The target is a bacterial type II toxin-antitoxin system RelE/ParE family toxin.

Target sequence: MHELIFTPQADADLREIENNPSQRNILKAVRKCLGLLETNLRHPSLETHEFRSLKGLNGEKVYEAYVQQKTPGAYRVFWYYGPERGMITIVAITPHP

Starting antibody Fv, numbered sequentially along each chain: VH: QVQLQQSGPRLVRPSQTLSLTCAISGDSVSSSSVAWSWIRQSPSRGLEWLGRTFYSGRWYNDYAVSVKSRITVNPDTSRNQFTLQLNSVTPEDTALYYCARDYVYDDIPYFDYWGQGTLVTVSS VL: QSALTQPASVSGSPGQSITISCTGTSSDGVQQVVVSWYQQHPDKAPKVLLYDVSKRASGVSSRFSGSKSGNTASLTISGLQAEDQADYHCSSLVLPKTWVFGGGTKLTVL

Co-folded model of the target and the binder:
């Protein structure tokens, strides 16, 4: 069980999805992904792996989790452990090639 | 061998829309693991990434915050090209515009092919 | 405002080694790790030299090397030659979908 902390960018990403009526299925999938990160971080459907191009502020490894969609899609949640024990920082929620 | 060839008007009046086209040979605009970017260069701001389009099951866009309200980047699969539209231009949008391929290798992206550049002047 | 800081100019004599720095700042809860470097001759498009800090693009001379320590990446050109006179730009991701460039460095070969 982890507390989710959103950066300003991640907050903006989520609000953009929430405010777009055509993205309701994506929003549902994103919320499911966030719920798994909060409650079952090692769930296989997350397909979690390291994103090596960025680090957290204290050098934390950044991971990406796949947002599972019924149609092919590219949405990922980018996150790292911290800043404190029991916390996860969400960095971005965005399509990625 | 991938080549990017730019075209479009070189003079645009303030408040109008700047439109440029980048034609691709040696690759497809819908190829996986690449994105197609627009980058501009001016003496005052240097190189500035503007935005990109890419295909991953559907078409997506990413835009720089500074231009997000005014920019559109569209693919054209039938002509194997992508376009830049920048609305409501001012003289500060005067720059040398480049298209570029954003090549992603092992999650490490970089711009491996660039168009020849188009100098766009915004003046009345 | 650029998130990557480069010196405005650097100079060197033929045969010397020179180093160009690129210093990033952290923002939005992350720091940049990967850096790419581009060479730009007058009236030409930029050309990639290095990616992932130190990996040379195809056809790039081993005279070009890269490193990173903390928030500062460095491009080193050894055996400086007249054709190395150009502008040099660093670039990095600040977010998974957002690129920034340094302000550029003009290299003069004296």
């Amino acid at each position: 069980m982890h507390e989710l902390i959103f950066t300003p960018q991640a907050d903006a990403d989520l609000r953009e999805i929430e405010n777009n009526p055509s993205q309701r299925n994506i929003l549902k999938a994103v919320r499911k992904c966030l719920g798994l990160l909060e409650t079952n971080l090692r769930h296989p459907s997350l397909e979690t792996h390291e994103f090596r191009s960025l680090k957290g502020l204290n050098g934390e490894k950044v991971y990406e989790a796949y947002v599972q969609q019924k149609t092919p899609g590219a949405y990922r949640v980018f996150w790292y452990y911290g800043p404190e024990r029991g916390m996860i920082t969400i960095v971005a929620i965005t399509p990625h090639p | 061998q991938v080549q990017l060839q730019q075209s479009g008007p070189r003079l645009v009046r303030p408040s109008q829309t700047l439109s440029l086209t980048c034609a691709i040979s040696g690759d497809s605009v819908s190829s996986s693991s690449v994105a197609w970017s627009w980058i501009r260069q001016s003496p005052s701001r240097g190189l500035e990434w503007l935005g990109r389009t890419f295909y991953s099951g559907r078409w997506y866009n990413d835009y720089a915050v500074s231009v997000k309200s005014r920019i559109t980047v569209n693919p054209d699969t039938s002509r194997n090209q992508f376009t830049l539209q920048l609305n409501s231009v001012t003289p500060e949008d005067t720059a040398l515009y480049y298209c570029a391929r954003d090549y992603v290798y092992d999650d490490i992206p970089y711009f491996d092919y660039w168009g020849q550049g188009t100098l766009v002047t915004v003046s009345s | 405002q650029s998130a990557l800081t480069q010196p405005a100019s650097v100079s060197g004599s033929p045969g010397q080694s020179i180093t160009i720095s690129c210093t990033g700042t952290s923002s939005d809860g992350v720091q940049q790790v990967v850096v790419s470097w581009y060479q730009q001759h007058p009236d030409k498009a930029p050309k990639v030299l290095l990616y992932d800090v130190s990996k040379r693009a195809s056809g790039v001379s081993s005279r070009f090397s890269g490193s990173k320590s903390g928030n500062t990446a460095s491009l080193t050109i050894s055996g400086l030659q007249a054709e190395d006179q150009a502008d040099y730009h660093c670039s990095s991701l600040v977010l998974p979908k957002t690129w920034v460039f340094g302000g550029g460095t003009k290299l003069t070969v004296l």

All the structures and outcomes described here were predicted by a model, and none was measured in an experiment.

## Mutant 1: light Q31Y

The light Q31Y mutation in CDR-L1 left predicted affinity about the same. Light Gln31 had hydrogen-bonded to the backbone of target Gly56 and Leu57. Tyrosine rested against those residues instead and kept the main-chain hydrogen bond with target Lys55, so added packing may have offset the lost polar bonds. The starting design remained the parent, the best design so far.

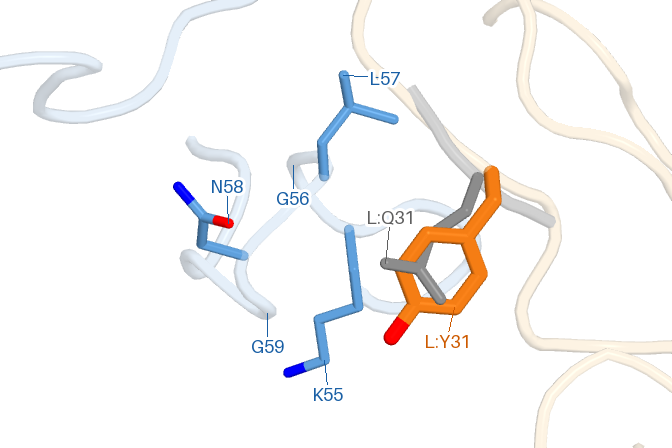
Light Q31Y, with the old side chain in gray, the new one in orange and target Lys55 to Gly59 in blue. In every panel, a dashed line is a polar contact in that particular model; the text follows the consensus of the predictions, so the two can differ.

## Mutant 2: light D28S

Predicted affinity hardly moved with light D28S, which was not kept. The CDR-L1 aspartate had only grazed target Thr7, Pro8 and Gln9, and serine made no lasting contact. There was apparently little to lose here in this parent.

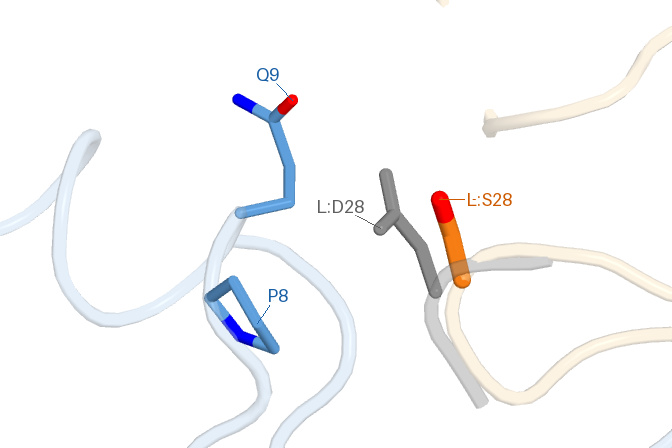
Light D28S beside target Pro8 and Gln9.

## Mutant 3: light P96L

With light P96L in CDR-L3, predicted affinity rose, and the mutant became the parent. Proline had lain against a hydrophobic patch formed by target Phe51, Leu54, Phe78 and Ala92. Leucine covered much the same patch but reached target Thr94 in place of Ala92. Its longer, more flexible side chain probably fitted this surface better, although a salt bridge between heavy Lys68 and target Glu16 was lost.

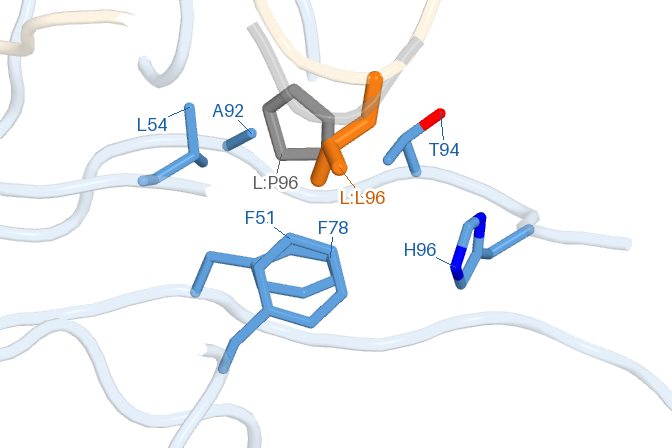
Light P96L among target Phe51, Leu54, Phe78, Ala92 and Thr94.

## Mutant 4: heavy P109G

Heavy P109G in CDR-H3 was about as likely to bind as the parent, by the model, and was set aside. Proline had only brushed target Ser53, and glycine found no steady partner. Any extra backbone freedom brought no evident benefit.

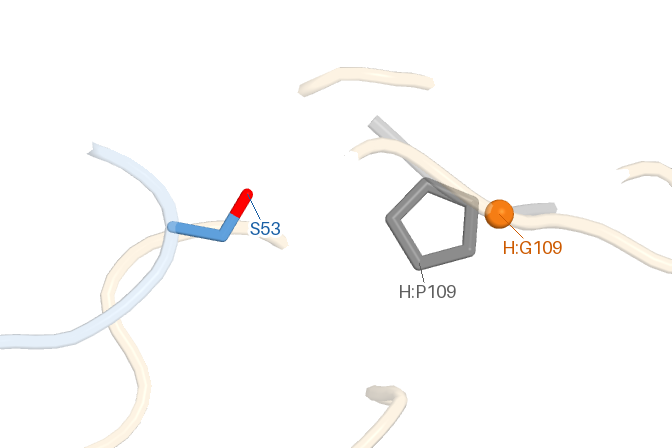
Heavy P109G near target Ser53.

## Mutant 5: heavy P109T

At the same position, heavy P109T was predicted to improve binding and was carried forward. Threonine had no stable target contact either, but nearby heavy Asp107 now lay against target Arg52, hydrogen-bonded to its backbone and was clear of the like charge of target Glu64. Since glycine had not helped, removing proline seemed insufficient. The branched threonine may have favored a more useful loop shape.

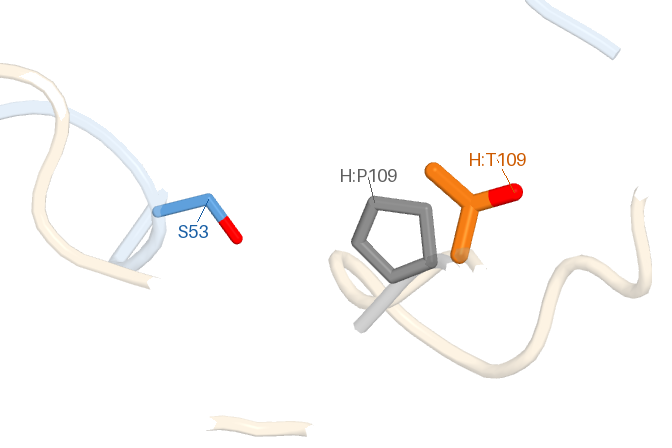
Heavy P109T near target Ser53.

## Mutant 6: heavy D107W

Predicted affinity fell with heavy D107W in CDR-H3, so the parent stood. Tryptophan preserved the contact with target Phe51 and the main-chain hydrogen bond to target Ser53, but lost aspartate's packing and hydrogen bond with target Arg52. A small polar group appeared to suit this loop better than a bulky ring.

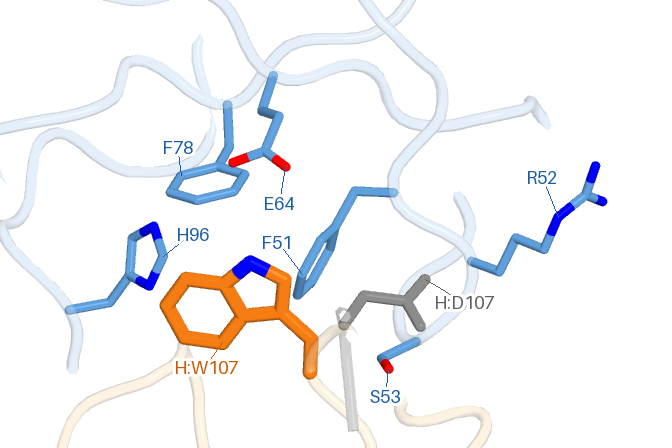
Heavy D107W with target Phe51, Arg52, Ser53 and Glu64.

## Mutant 7: heavy V104Y/light K97R

The double mutant heavy V104Y/light K97R had higher predicted affinity and became the parent. In CDR-H3, tyrosine touched target Pro97 as valine had. In CDR-L3, arginine kept lysine's salt bridges to target Asp13 and Glu16 and its contact with target Thr94. These unchanged partners did not explain the gain, and neither mutation could be credited alone.

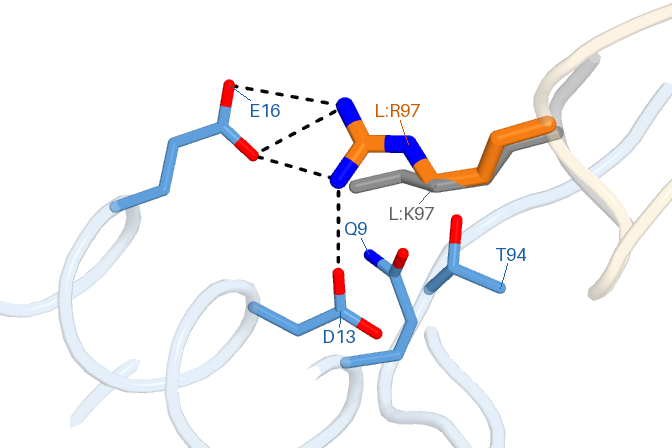
Light K97R with target Gln9, Asp13, Glu16 and Thr94.

## Mutant 8: light L96P

The reversion light L96P lowered predicted affinity sharply and was discarded. Proline touched target Leu54, Phe78 and Ala92 but gave up leucine's contacts with target Phe51 and Thr94. CDR-L1 also lost main-chain hydrogen bonds to target Ser53 and Leu57. In this parent, leucine may have helped seat both light-chain loops.

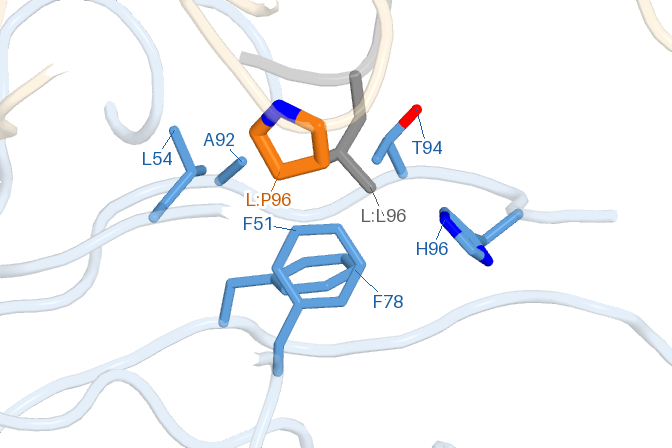
Light L96P among target Phe51, Leu54, Phe78, Ala92 and Thr94.

## Mutant 9: light R97G

Light R97G was predicted to impair binding severely, and the parent was retained. Glycine lost the salt bridges to target Asp13 and Glu16 as well as the contact with target Thr94. A new salt bridge between heavy Asp106 and target Arg52 evidently did not compensate, suggesting that the acidic patch needed a long, positively charged partner.

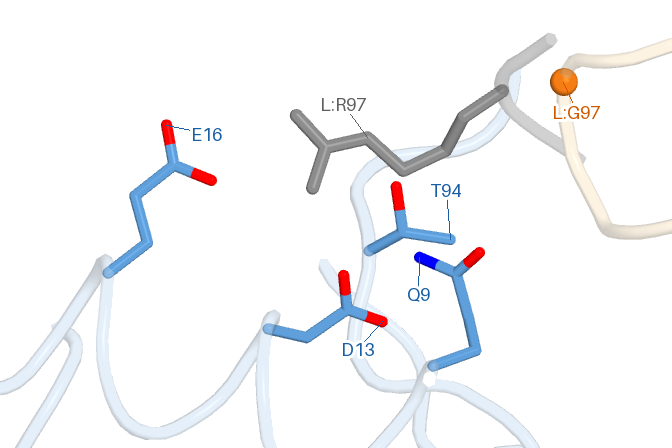
Light R97G with target Gln9, Asp13, Glu16 and Thr94.

## Mutant 10: heavy F54L

By the model, heavy F54L in CDR-H2 was far less likely to bind, and it was not kept. Phenylalanine had spanned Pro95, His96 and Pro97 at the target's C terminus, whereas leucine reached only Pro97. Aromatic faces stack well against proline and histidine rings, which may be why hydrophobicity alone was not enough.

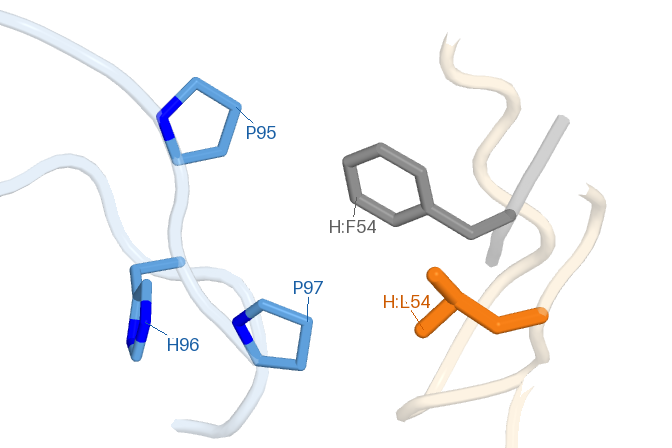
Heavy F54L against target Pro95, His96 and Pro97.

## Mutant 11: heavy I108S/light V33L/L95Q/L96P

Combining heavy I108S with light V33L/L95Q/L96P raised predicted affinity, and all four mutations passed into the parent. Heavy Ser108 stayed at the fringe of the interface, and light Gln95 met target Gln9 as leucine had. Light Leu33 lost valine's contacts along target Ser53 to Lys55, while light Pro96 returned to target Leu54, Phe78 and Ala92.

Elsewhere, new backbone hydrogen bonds linked heavy Asp107 to target Arg52, heavy Thr109 to target Ser53, and light Gly29 to target Tyr80. Light L96P alone had been very costly, so its companions presumably compensated, perhaps by resettling CDR-H3. Their separate contributions remained unknown.

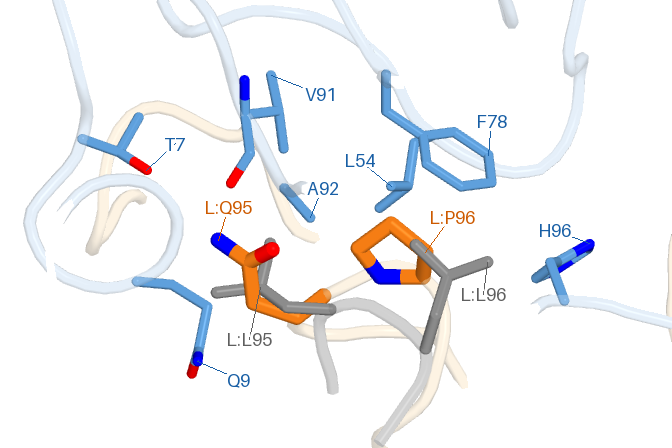
Light L95Q/L96P with target Gln9, Leu54, Phe78 and Ala92.

## Mutant 12: light P96F

Predicted affinity was far lower with light P96F, and proline stayed. Phenylalanine added target Phe51, Val62 and Val91 to proline's partners. However, light Arg97 lost its salt bridge to target Asp13, and CDR-L1 lost hydrogen bonds to target Leu57 and Tyr80. The ring was probably too large for the site, gaining nonpolar contact at the expense of neighboring polar bonds.

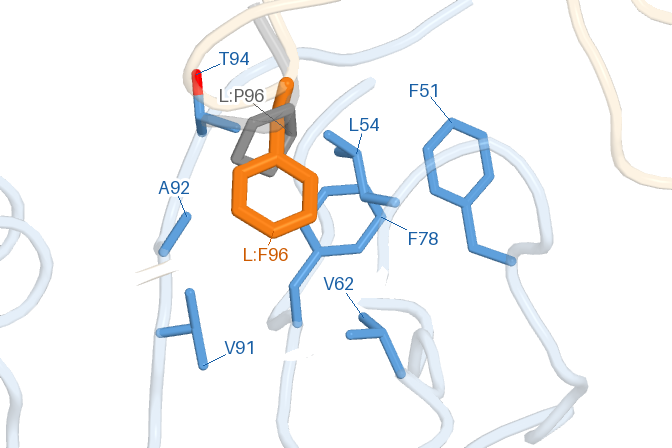
Light P96F among target Phe51, Leu54, Val62, Phe78, Val91 and Ala92.

## Mutant 13: light V34D

Light V34D in CDR-L1 made binding much less likely, by the model, and was dropped. Valine had rested against target Ser53 and Lys55. The mutant could not be placed reliably on the target, so its contacts were unknown. One plausible cost was stripping water from a carboxylate where a nonpolar group had sat.

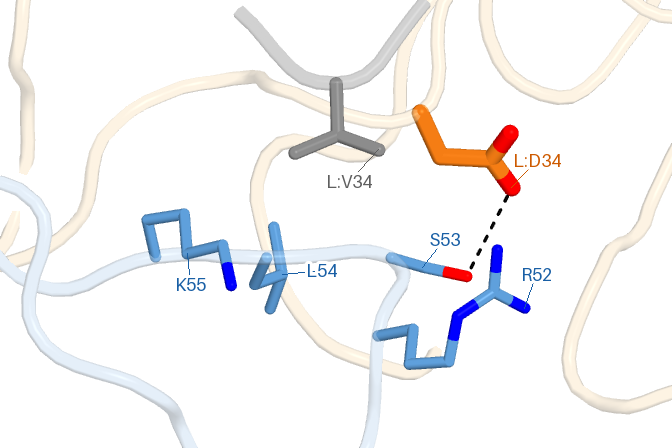
Light V34D beside target Arg52 to Lys55.

## Mutant 14: heavy V34L/R52Q/S56T/light D52Y

With heavy V34L/R52Q/S56T and light D52Y, predicted affinity fell steeply, leaving the parent in place. Heavy Val34 and Arg52 had skimmed the target's C terminus, heavy Ser56 had touched target Ala74, and light Asp52 in CDR-L2 had lain against target Arg52. The modelled complex was too uncertain to show what replaced these contacts, and no single mutation could be blamed.

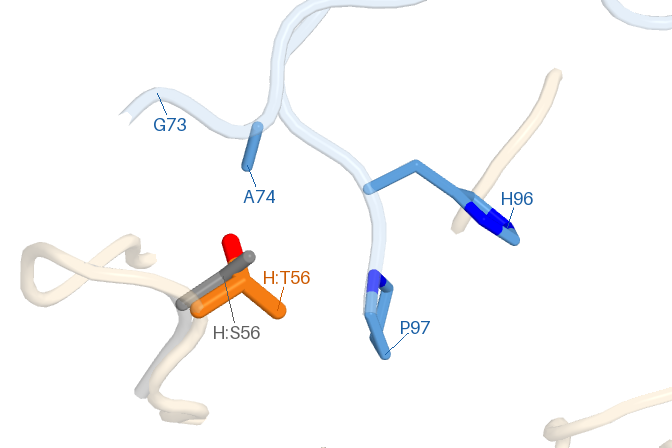
Heavy S56T, laid onto the parent's pose, near target Gly73, Ala74, His96 and Pro97.

## Mutant 15: heavy S108I/light Q31Y/L93I/R97K

Heavy S108I together with light Q31Y/L93I/R97K was predicted to impair binding greatly and was not adopted. Light Ile93 and Lys97 kept their predecessors' contacts, and heavy Ile108 settled against target Arg52. Light Tyr31 lost glutamine's hydrogen bonds to target Lys55 and Leu57, and its loop also lost those to target Gln9 and Tyr80. A loosened CDR-L1 may have been responsible, but light Q31Y alone had been neutral in the starting design, so the loss could be assigned only to the combination.

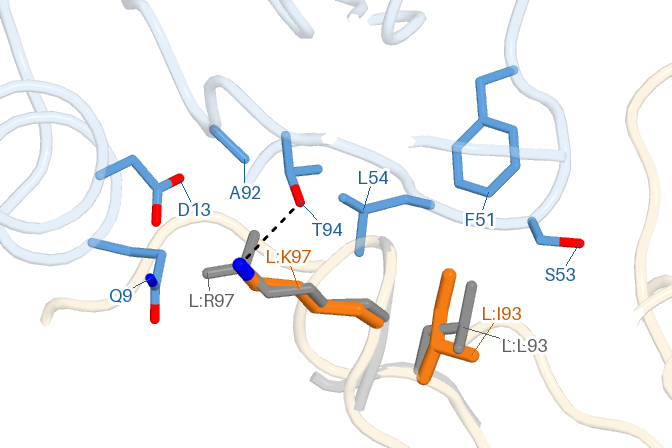
Light L93I/R97K with target Asp13, Phe51, Ser53, Leu54 and Thr94.

## The resulting design

Mutant 11 was the best overall, with far higher predicted affinity than the starting design. It carried heavy V104Y/I108S/P109T and light V33L/L95Q/K97R, light position 96 having returned to proline.

Final sequence: VH: QVQLQQSGPRLVRPSQTLSLTCAISGDSVSSSSVAWSWIRQSPSRGLEWLGRTFYSGRWYNDYAVSVKSRITVNPDTSRNQFTLQLNSVTPEDTALYYCARDYYYDDSTYFDYWGQGTLVTVSS VL: QSALTQPASVSGSPGQSITISCTGTSSDGVQQLVVSWYQQHPDKAPKVLLYDVSKRASGVSSRFSGSKSGNTASLTISGLQAEDQADYHCSSLVQPRTWVFGGGTKLTVL

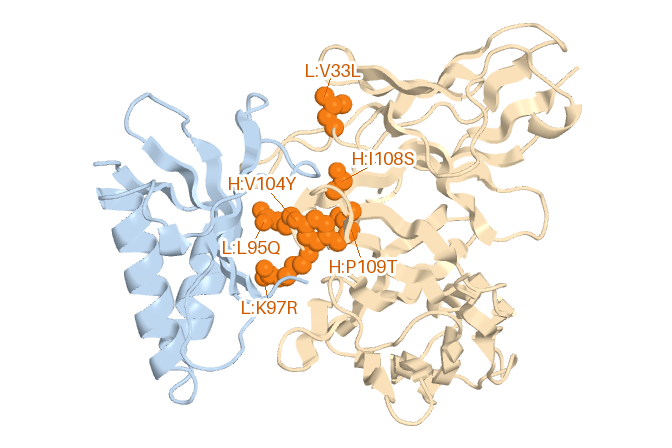
The final complex, with the target in pale blue, the binder in pale orange and side chains that differ from the start as orange spheres.

## What the predictions favored

The predictions favored an aromatic ring at heavy 54 against target Pro95 to Pro97, and a long positive side chain at light 97 facing target Asp13. At light 96 they favored a moderately sized nonpolar residue for the patch around target Phe78. Leucine beat proline in direct comparisons, although proline served in the best combination.

Along the target loop from Arg52 to Leu57, the preferred design had aspartate at heavy 107, threonine at heavy 109 and a small nonpolar valine at light 34, with backbone hydrogen bonds from CDR-H3 and CDR-L1. The changes to avoid, by the model, were bulky aromatics at heavy 107 or light 96, a negative charge at light 34, and removal of the ring at heavy 54 or the basic side chain at light 97.